Biochemist: The target is a carrier domain-containing protein from Cystobacterineae.

Target sequence: MELNERIGKALRAAGMEDVPRSTSEPLAAYGMDSLLMVLSVAALEKEFSLRISGHEFSESSFESLDTLARWLRRLGAT

Starting antibody Fv, each chain numbered sequentially: VH: EVQLLESGGGLVQPGGSLRLSCAASGLTISNNYMTWVRQAPGKGLEWVSGIFGGGDNIYYADSVKGRFTISRDNSKNTLYLQMNSLRAEDTAVYYCAKAEGLFTYLEYWGQGTLVTVSS VL: DIQMTQSPSSLSASVGDRVTITCRSSQGIFLVLAWYQQKPEKAPQSLIYAAKVLFSGVPSRFSGSGSGTDFTLTISNLQPEDFATYYCQQYFDYPYTFGGGTKVEIK

The predicted pose of the binder on its target:
């Protein structure tokens, strides 16, 4: 399963009803807000078997699927 | 139904050792983030240690680092806390808790086991 | 370490009252705060996570608010079973730390 497909799976599990197909679209247009970001971190940790500390968290990582994928790759996701 | 059952508490002299166990049912220890939280008599809650995901994600409070070791036995679905070089200030009820990921709120709690460190 | 300052340390209220408990962190923790209820001689129970999301089975008279550094737990229409000590906890970064607790006494 490709990285973006796994990210989409985690975002749906966190409560995003529609995940954008275009990786550059703003996630905010699809309901990404502060609460969904927190819920998404937990879902992403579970999906990728990662630990993500508060030091590593940034709201800007959740701007699009592209920014989120780059962030997760820096944390070791494949 | 998730259940967490702590055991292994008791009376021990300063400098002694105890090993706490937390038997889990309704969840698989190896697939979850697990923690120990303690509460000294009449005092508030203090996070002690956590074990998350793969083996590289083990954390300790500074007050116990070097003296306590968290571990798990996947075949027995059991979490452990090995406590060495015990001090009077380690006297507390020790709770096992299931945590949710990095943003680790404590979802399920055991009933606790009392550790008393006294001459 | 992130310090959590909880106030008041205790309060007394009547059944039916609205009570407010506050929790302040020493640095920004986004929404990454939980609230727990502990009754005497019992294990704590989870009430709220992500500052405002009720844990399953928690009555709607409990609510949470806040973000960043200032957080509030509100109990509306206080009931006799709400006599307990309440703790906030940041789970933003290690070590995870708790507030000192607020004991709620029913008059």
């Amino acid at each position: 399963m490709e990285l973006n497909e796994r990210i989409g799976k985690a975002l749906r599990a966190a409560g995003m009803e529609d995940v954008p197909r275009s990786t550059s679209e703003p996630l905010a247009a699809y309901g990404m807000d502060s609460l969904l970001m927190v819920l998404s971190v937990a879902a992403l940790e579970k999906e990728f078997s990662l630990r993500i500390s508060g030091h590593e968290f940034s709201e800007s990582s959740f701007e699009s699927l592209d920014t989120l994928a780059r962030w997760l790759r820096r944390l070791g996701a494949t | 139904e998730v259940q967490l059952l702590e055991s292994g508490g008791g009376l021990v002299q300063p400098g002694g050792s105890l090993r706490l166990s937390c038997a889990a049912s309704g969840l698989t220890i190896s697939n979850n983030y697990m923690t120990w939280v303690r509460q000294a008599p009449g005092k508030g809650l203090e996070w002690v240690s956590g074990i998350f995901g793969g083996g590289d994600n083990i954390y300790y409070a500074d007050s116990v680092k070097g003296r306590f070791t968290i571990s798990r036995d996947n075949s027995k679905n059991t979490l452990y806390l090995q406590m060495n070089s015990l001090r009077a200030e380690d006297t507390a009820v020790y709770y096992c808790a299931k945590a949710e990921g990095l943003f680790t709120y404590l979802e399920y709690w055991g009933q606790g086991t009392l550790v008393t460190v006294s001459s | 370490d992130i310090q959590m300052t909880q106030s008041p340390s205790s309060l007394s209220a009547s059944v039916g009252d609205r009570v407010t408990i506050t929790c302040r962190s020493s640095q920004g923790i986004f929404l990454v705060l939980a609230w727990y209820q502990q009754k005497p001689e019992k294990a704590p129970q989870s009430l709220i996570y992500a500052a405002k999301v009720l844990f399953s089975g928690v009555p709607s008279r409990f609510s949470g608010s806040g973000s960043g550094t200032d957080f509030t737990l509100t109990i509306s229409n206080l009931q006799p079973e709400d006599f307990a000590t309440y703790y906030c906890q940041q789970y933003f970064d290690y070590p995870y730390t708790f507030g000192g607790g607020t004991k709620v006494e029913i008059k």

Structural biologist: Every structure and effect on binding here comes from computation, not experiment.

Biochemist: What do heavy-chain H:Y59F and light-chain L:F30N do together?

Structural biologist: H:Y59 grazes target R51, while L:F30 lies against target S34, M37, V38, F57 and E59. The variant is expected to be a much weaker binder, with no reliable pose. Asparagine probably cannot cover that partly hydrophobic patch.

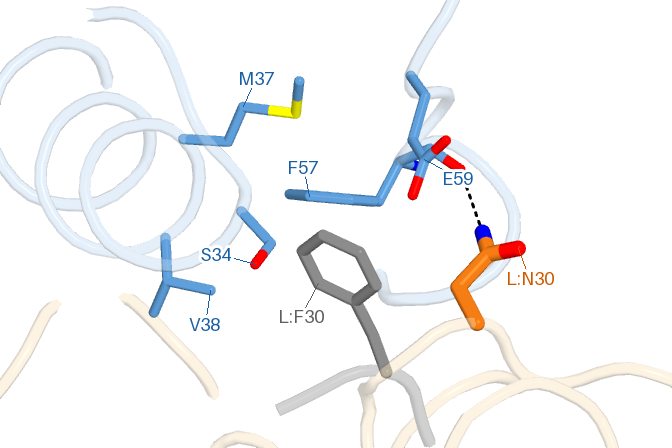
L:F30N beside S34, M37, V38, F57 and E59, with the old side chain gray, the new orange and the target blue. Here and below, any dashes link polar atoms that lie close in one sampled model; the discussion ignores those that don't recur across predictions.

Biochemist: And H:L102N with H:F103Y?

Structural biologist: In CDR-H3, H:L102 contacts target E45, I52 and S53, with a backbone hydrogen bond to E45; H:F103 meets V38, V41 and F57. Predicted binding is far weaker, and placement uncertain. Both mutations add polarity where burial may be costly.

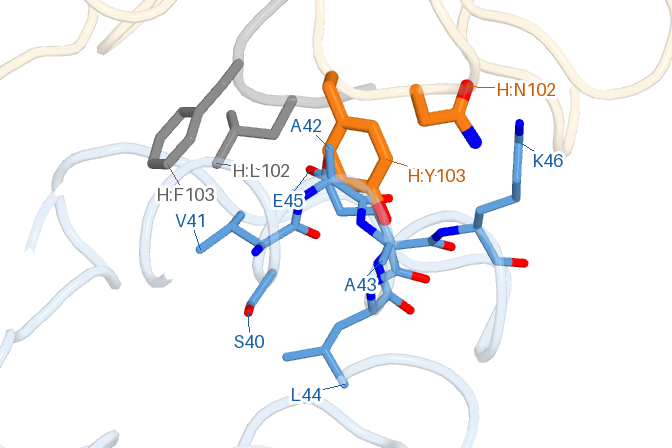
H:L102N and H:F103Y overlaid near target V41, A42 and E45.

Biochemist: What about H:L102M with L:Y94R?

Structural biologist: H:L102 sits against E45, I52 and S53; L:Y94 has no stable contact. A much weaker binder is expected, without a dependable pose. Methionine stays hydrophobic, so either its shape or the arginine's charge could be responsible.

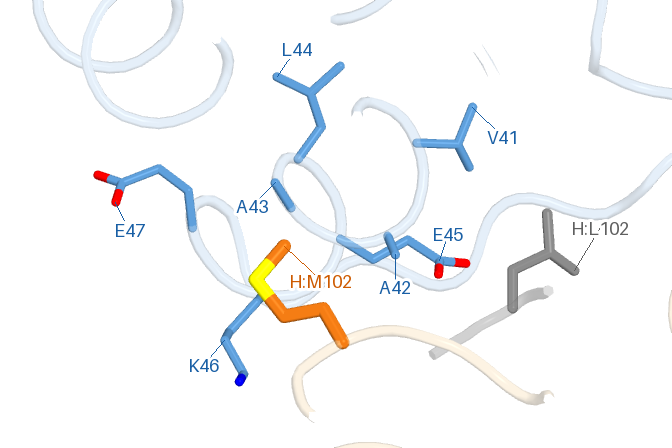
H:L102M overlaid near target V41, A42 and E45.

Biochemist: Suppose H:L102N comes with H:Y59L?

Structural biologist: That alters the same leucine and the light touch on R51. Modelled binding weakens sharply, with no settled arrangement. Asparagine resembles leucine in size, so polarity may be the problem.

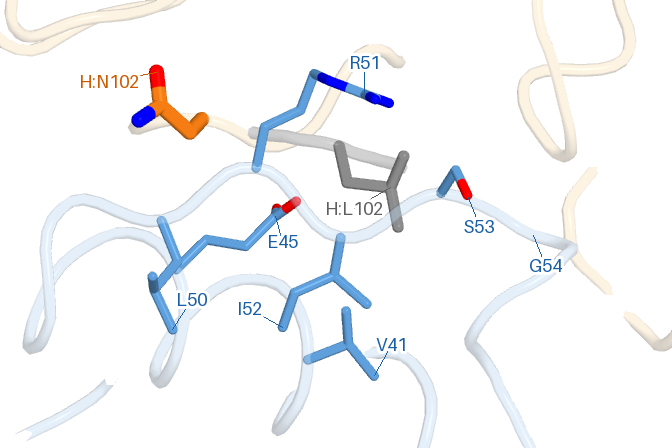
H:L102N overlaid near target E45, I52 and S53.

Biochemist: How about H:L102G and L:D93S?

Structural biologist: Besides the leucine, this replaces an aspartate that hydrogen-bonds to target H55. The pair is expected to bind far more weakly and cannot be placed reliably. Glycine removes packing and may loosen the loop.

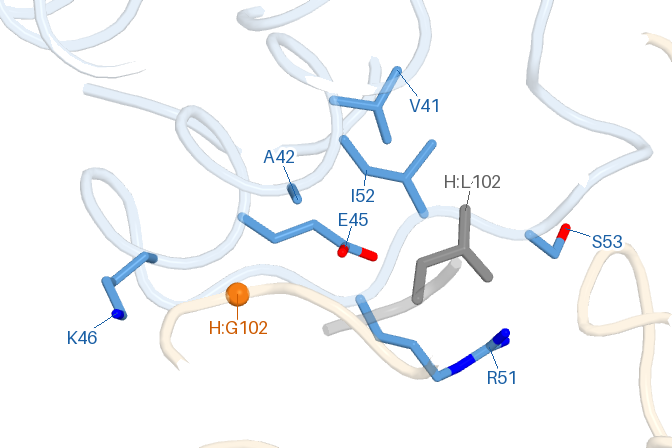
H:L102G overlaid near target E45, I52 and S53.

Biochemist: What happens with L:L31F and L:F92D?

Structural biologist: L:L31 touches target S34 and L35; L:F92 rests on G54, sharing a backbone hydrogen bond. The prediction is a much weaker binder, its pose unresolved. Crowding by the new ring or burial of the new charge could explain it.

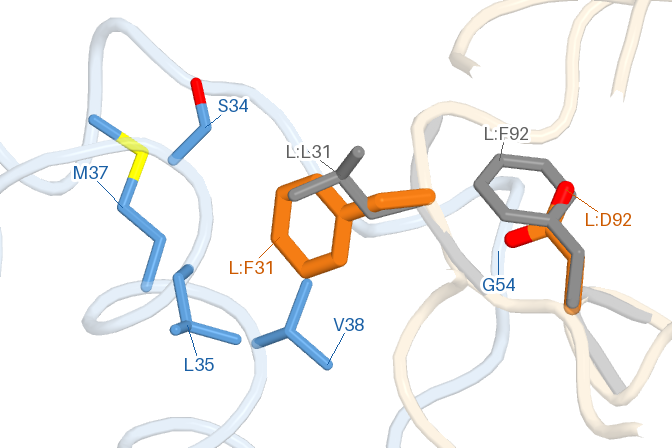
L:L31F and L:F92D overlaid near target S34, L35 and G54.

Biochemist: And L:F30N with L:F92Y?

Structural biologist: These rings cover the M37 patch and G54, respectively. Expected binding falls steeply, with no trustworthy pose. L:F30N is the suspect, being more drastic and shared with the first step.

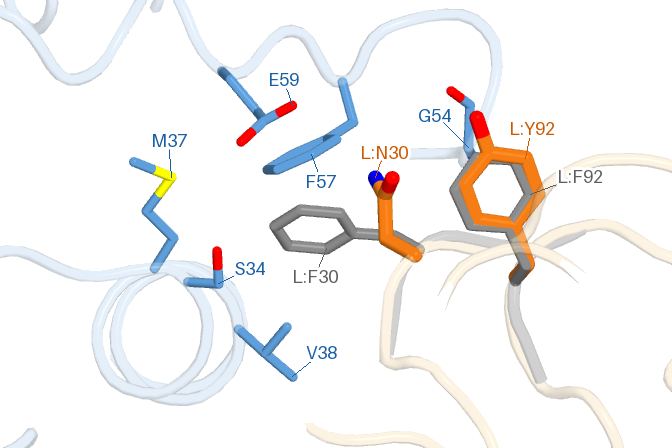
L:F30N and L:F92Y overlaid near target M37, V38, G54 and F57.

Biochemist: What does H:G101S with H:F103W give?

Structural biologist: H:G101 only brushes E45, and H:F103 contacts V38, V41 and F57. This is expected to be a stronger binder and becomes the baseline. Serine hydrogen-bonds to E45 and the A42 backbone. Tryptophan keeps the old contacts, reaches A42 and G54, and hydrogen-bonds to the I52 backbone and, through its own backbone, to E45. These gains apparently outweigh lost packing of H:N57 on R51 and L:D93 on H55, though neither mutation can be credited alone.

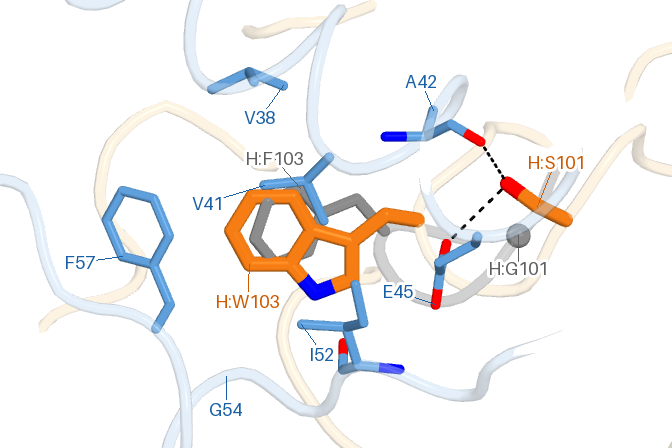
H:G101S and H:F103W among target V38, V41, A42, E45, I52, G54 and F57.

Biochemist: From there, H:N32S and L:V53T?

Structural biologist: H:N32 has no consistent partner, while L:V53 leans on target L35. We expect a far weaker binder, with no clear pose. Threonine's hydroxyl may suit that leucine poorly.

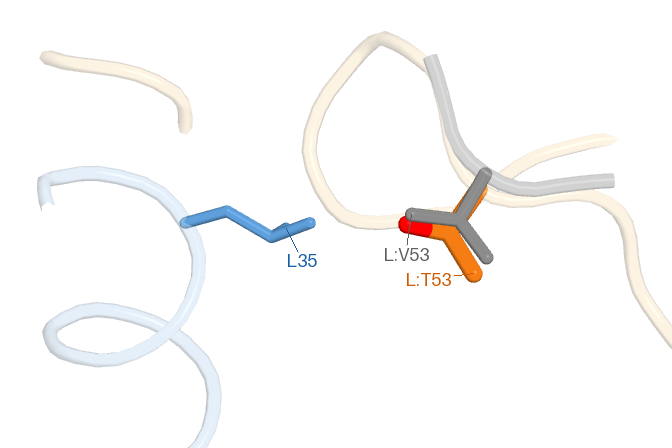
L:V53T overlaid beside target L35.

Biochemist: What about L:V53P with L:Y94F?

Structural biologist: The valine contacts L35, and L:Y94 just reaches R51. A stronger binder is predicted, so both mutations join the baseline. Proline still meets L35, phenylalanine has no lasting contact, and the H:N31 backbone gains a hydrogen bond to target K46. Proline might stiffen CDR-L2, but the contacts offer no clear explanation.

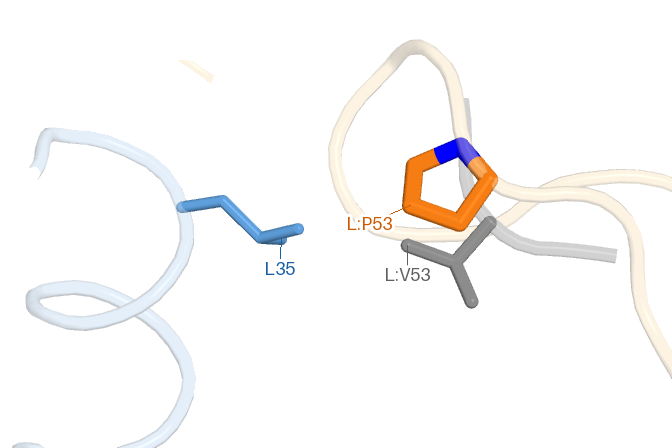
L:V53P beside target L35.

Biochemist: And L:F30A with L:D93S?

Structural biologist: L:F30 covers the M37 patch; L:D93 now touches S53 and still hydrogen-bonds to H55. Computed binding is much weaker, and the pose doubtful. Alanine likely leaves the patch uncovered, and serine may miss H55.

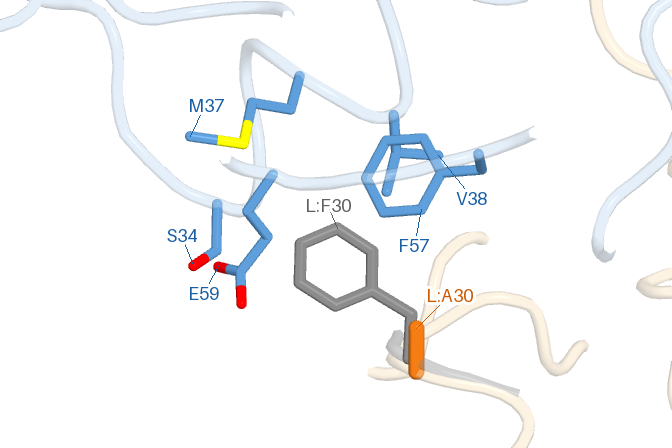
L:F30A overlaid near target S34, M37, V38, F57 and E59.

Biochemist: How do H:Y59E and H:W103S fare?

Structural biologist: H:Y59 now lies against R51, and H:W103 spans V38, V41, A42, G54 and F57. The result should be a much weaker binder in the model. Glutamate finds no partner, and serine only skims A42 and E45. L:L31 picks up L35, but H:N31 and H:E100 lose K46, and H:S101 loses its E45 bond. Removing the large ring probably unseats the loop.

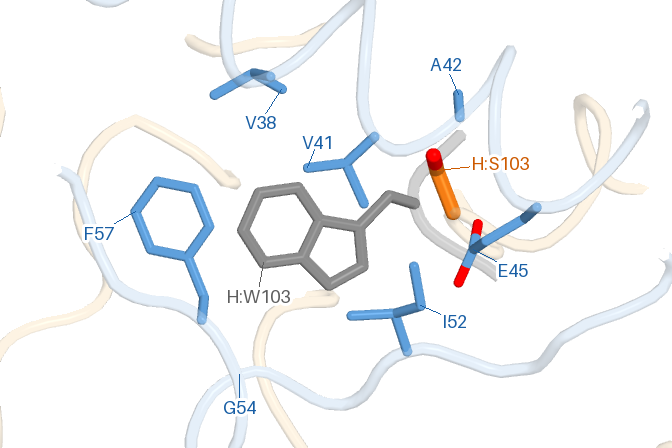
H:W103S among target V38, V41, A42, E45 and F57.

Biochemist: What of H:E100R with L:L31G?

Structural biologist: H:E100 forms a salt bridge with K46, and L:L31 now contacts S34 and V38. Far weaker binding is expected. Neither replacement holds a contact, and the H:N31 bond to K46 and H:S101 bond to A42 disappear. Arginine presumably repels the lysine, while glycine leaves a gap.

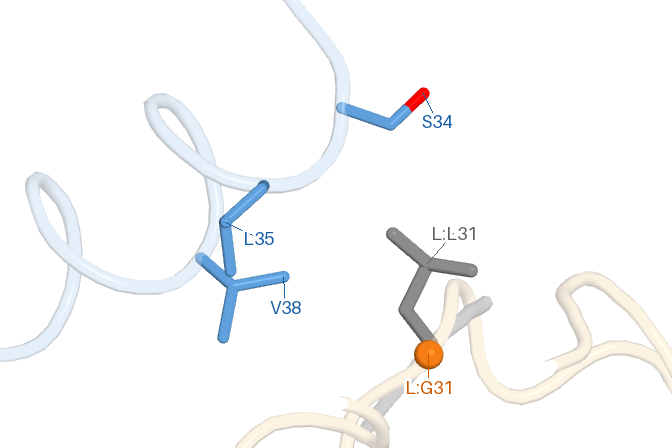
L:L31G near target S34, L35 and V38.

Biochemist: And H:N57G with H:L102D?

Structural biologist: H:N57 no longer has a regular contact; H:L102 sits against E45 and R51. This makes a much weaker predicted binder, lacking a credible pose. Aspartate plausibly sacrifices packing and repels E45.

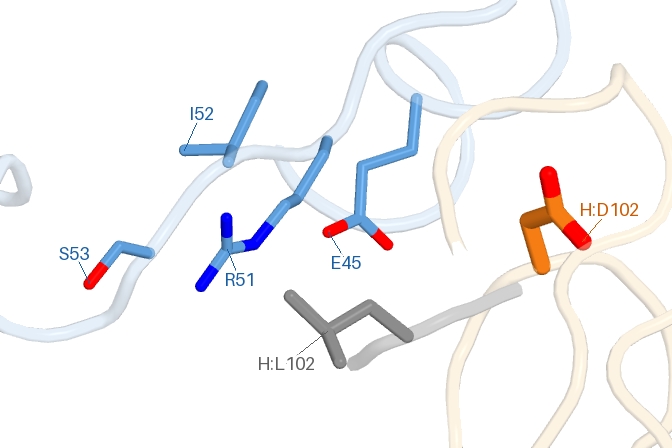
H:L102D overlaid near target E45, R51, I52 and S53.

Biochemist: What about H:F52Y and L:F92T?

Structural biologist: H:F52 grazes target E45 and L50, and L:F92 rests on G54. The variant is expected to be a weaker binder. Tyrosine hydrogen-bonds to the E45 and K46 backbones, and L:D93 to that of G54. Threonine keeps the backbone bond to G54 but loses the packing, which the added bonds may not repay.

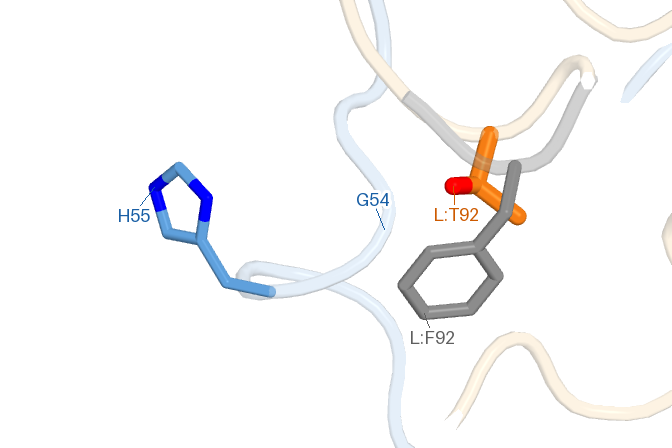
L:F92T near target G54 and H55.

Biochemist: Suppose H:L102N is paired with L:F92S?

Structural biologist: The leucine contacts E45 and R51, the phenylalanine G54. Predicted binding drops heavily, and no convincing pose emerges. Both backbones could still hydrogen-bond in principle, so lost side-chain packing seems likelier.

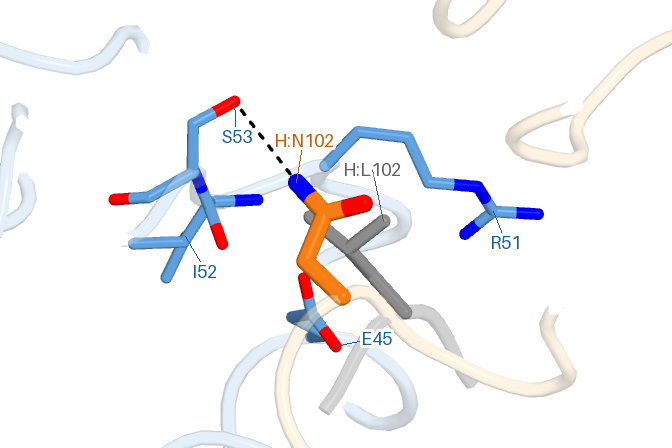
H:L102N near target E45, R51, I52 and S53.

Biochemist: And H:F52L with H:W103L?

Structural biologist: H:F52 lightly touches E45 and L50; H:W103 fills the surface between V38 and F57. A much weaker binder is expected. H:L52 has no persistent contact, and H:L103 reaches only V41. L:F94 gains R51, but H:S101 loses its A42 bond and L:L31 loses V38. Hydrophobicity without the ring's breadth seems insufficient.

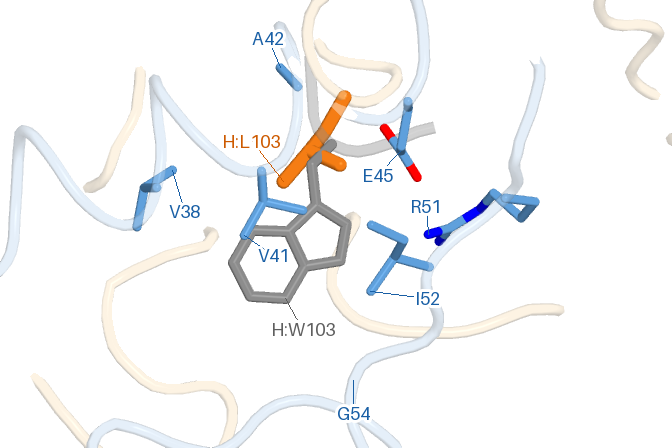
H:W103L among target V38, V41, A42, E45 and G54.

Biochemist: Which design is best overall, and what does this target want?

Structural biologist: The baseline carrying H:G101S, H:F103W, L:V53P and L:Y94F is expected to be a far stronger binder than the start, with a confidently modelled interface.

Its sequence: VH: EVQLLESGGGLVQPGGSLRLSCAASGLTISNNYMTWVRQAPGKGLEWVSGIFGGGDNIYYADSVKGRFTISRDNSKNTLYLQMNSLRAEDTAVYYCAKAESLWTYLEYWGQGTLVTVSS VL: DIQMTQSPSSLSASVGDRVTITCRSSQGIFLVLAWYQQKPEKAPQSLIYAAKPLFSGVPSRFSGSGSGTDFTLTISNLQPEDFATYYCQQYFDFPYTFGGGTKVEIK

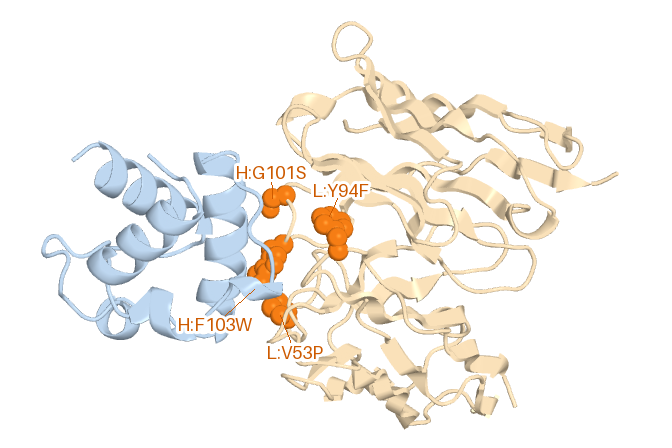
The final complex, with the target pale blue, the binder pale orange and changed side chains as orange spheres.

Structural biologist: The predictions favor broad aromatic cover of the target's helical face: tryptophan at H:103 over V38, V41, A42 and F57, and phenylalanine at L:30 over M37, V38 and F57. Around these, they favor leucines at H:102 and L:31, phenylalanine at L:92 on G54, and nonpolar proline at L:53 on L35.

Polar groups do best with specific partners: glutamate at H:100 for K46, serine at H:101 for E45 and the A42 backbone, and aspartate at L:93 for H55. The predictions discourage shrinking the aromatic anchors, making the packing leucines small or polar, and facing K46 or E45 with like charges. Since every step pairs mutations, each single-position preference remains an inference.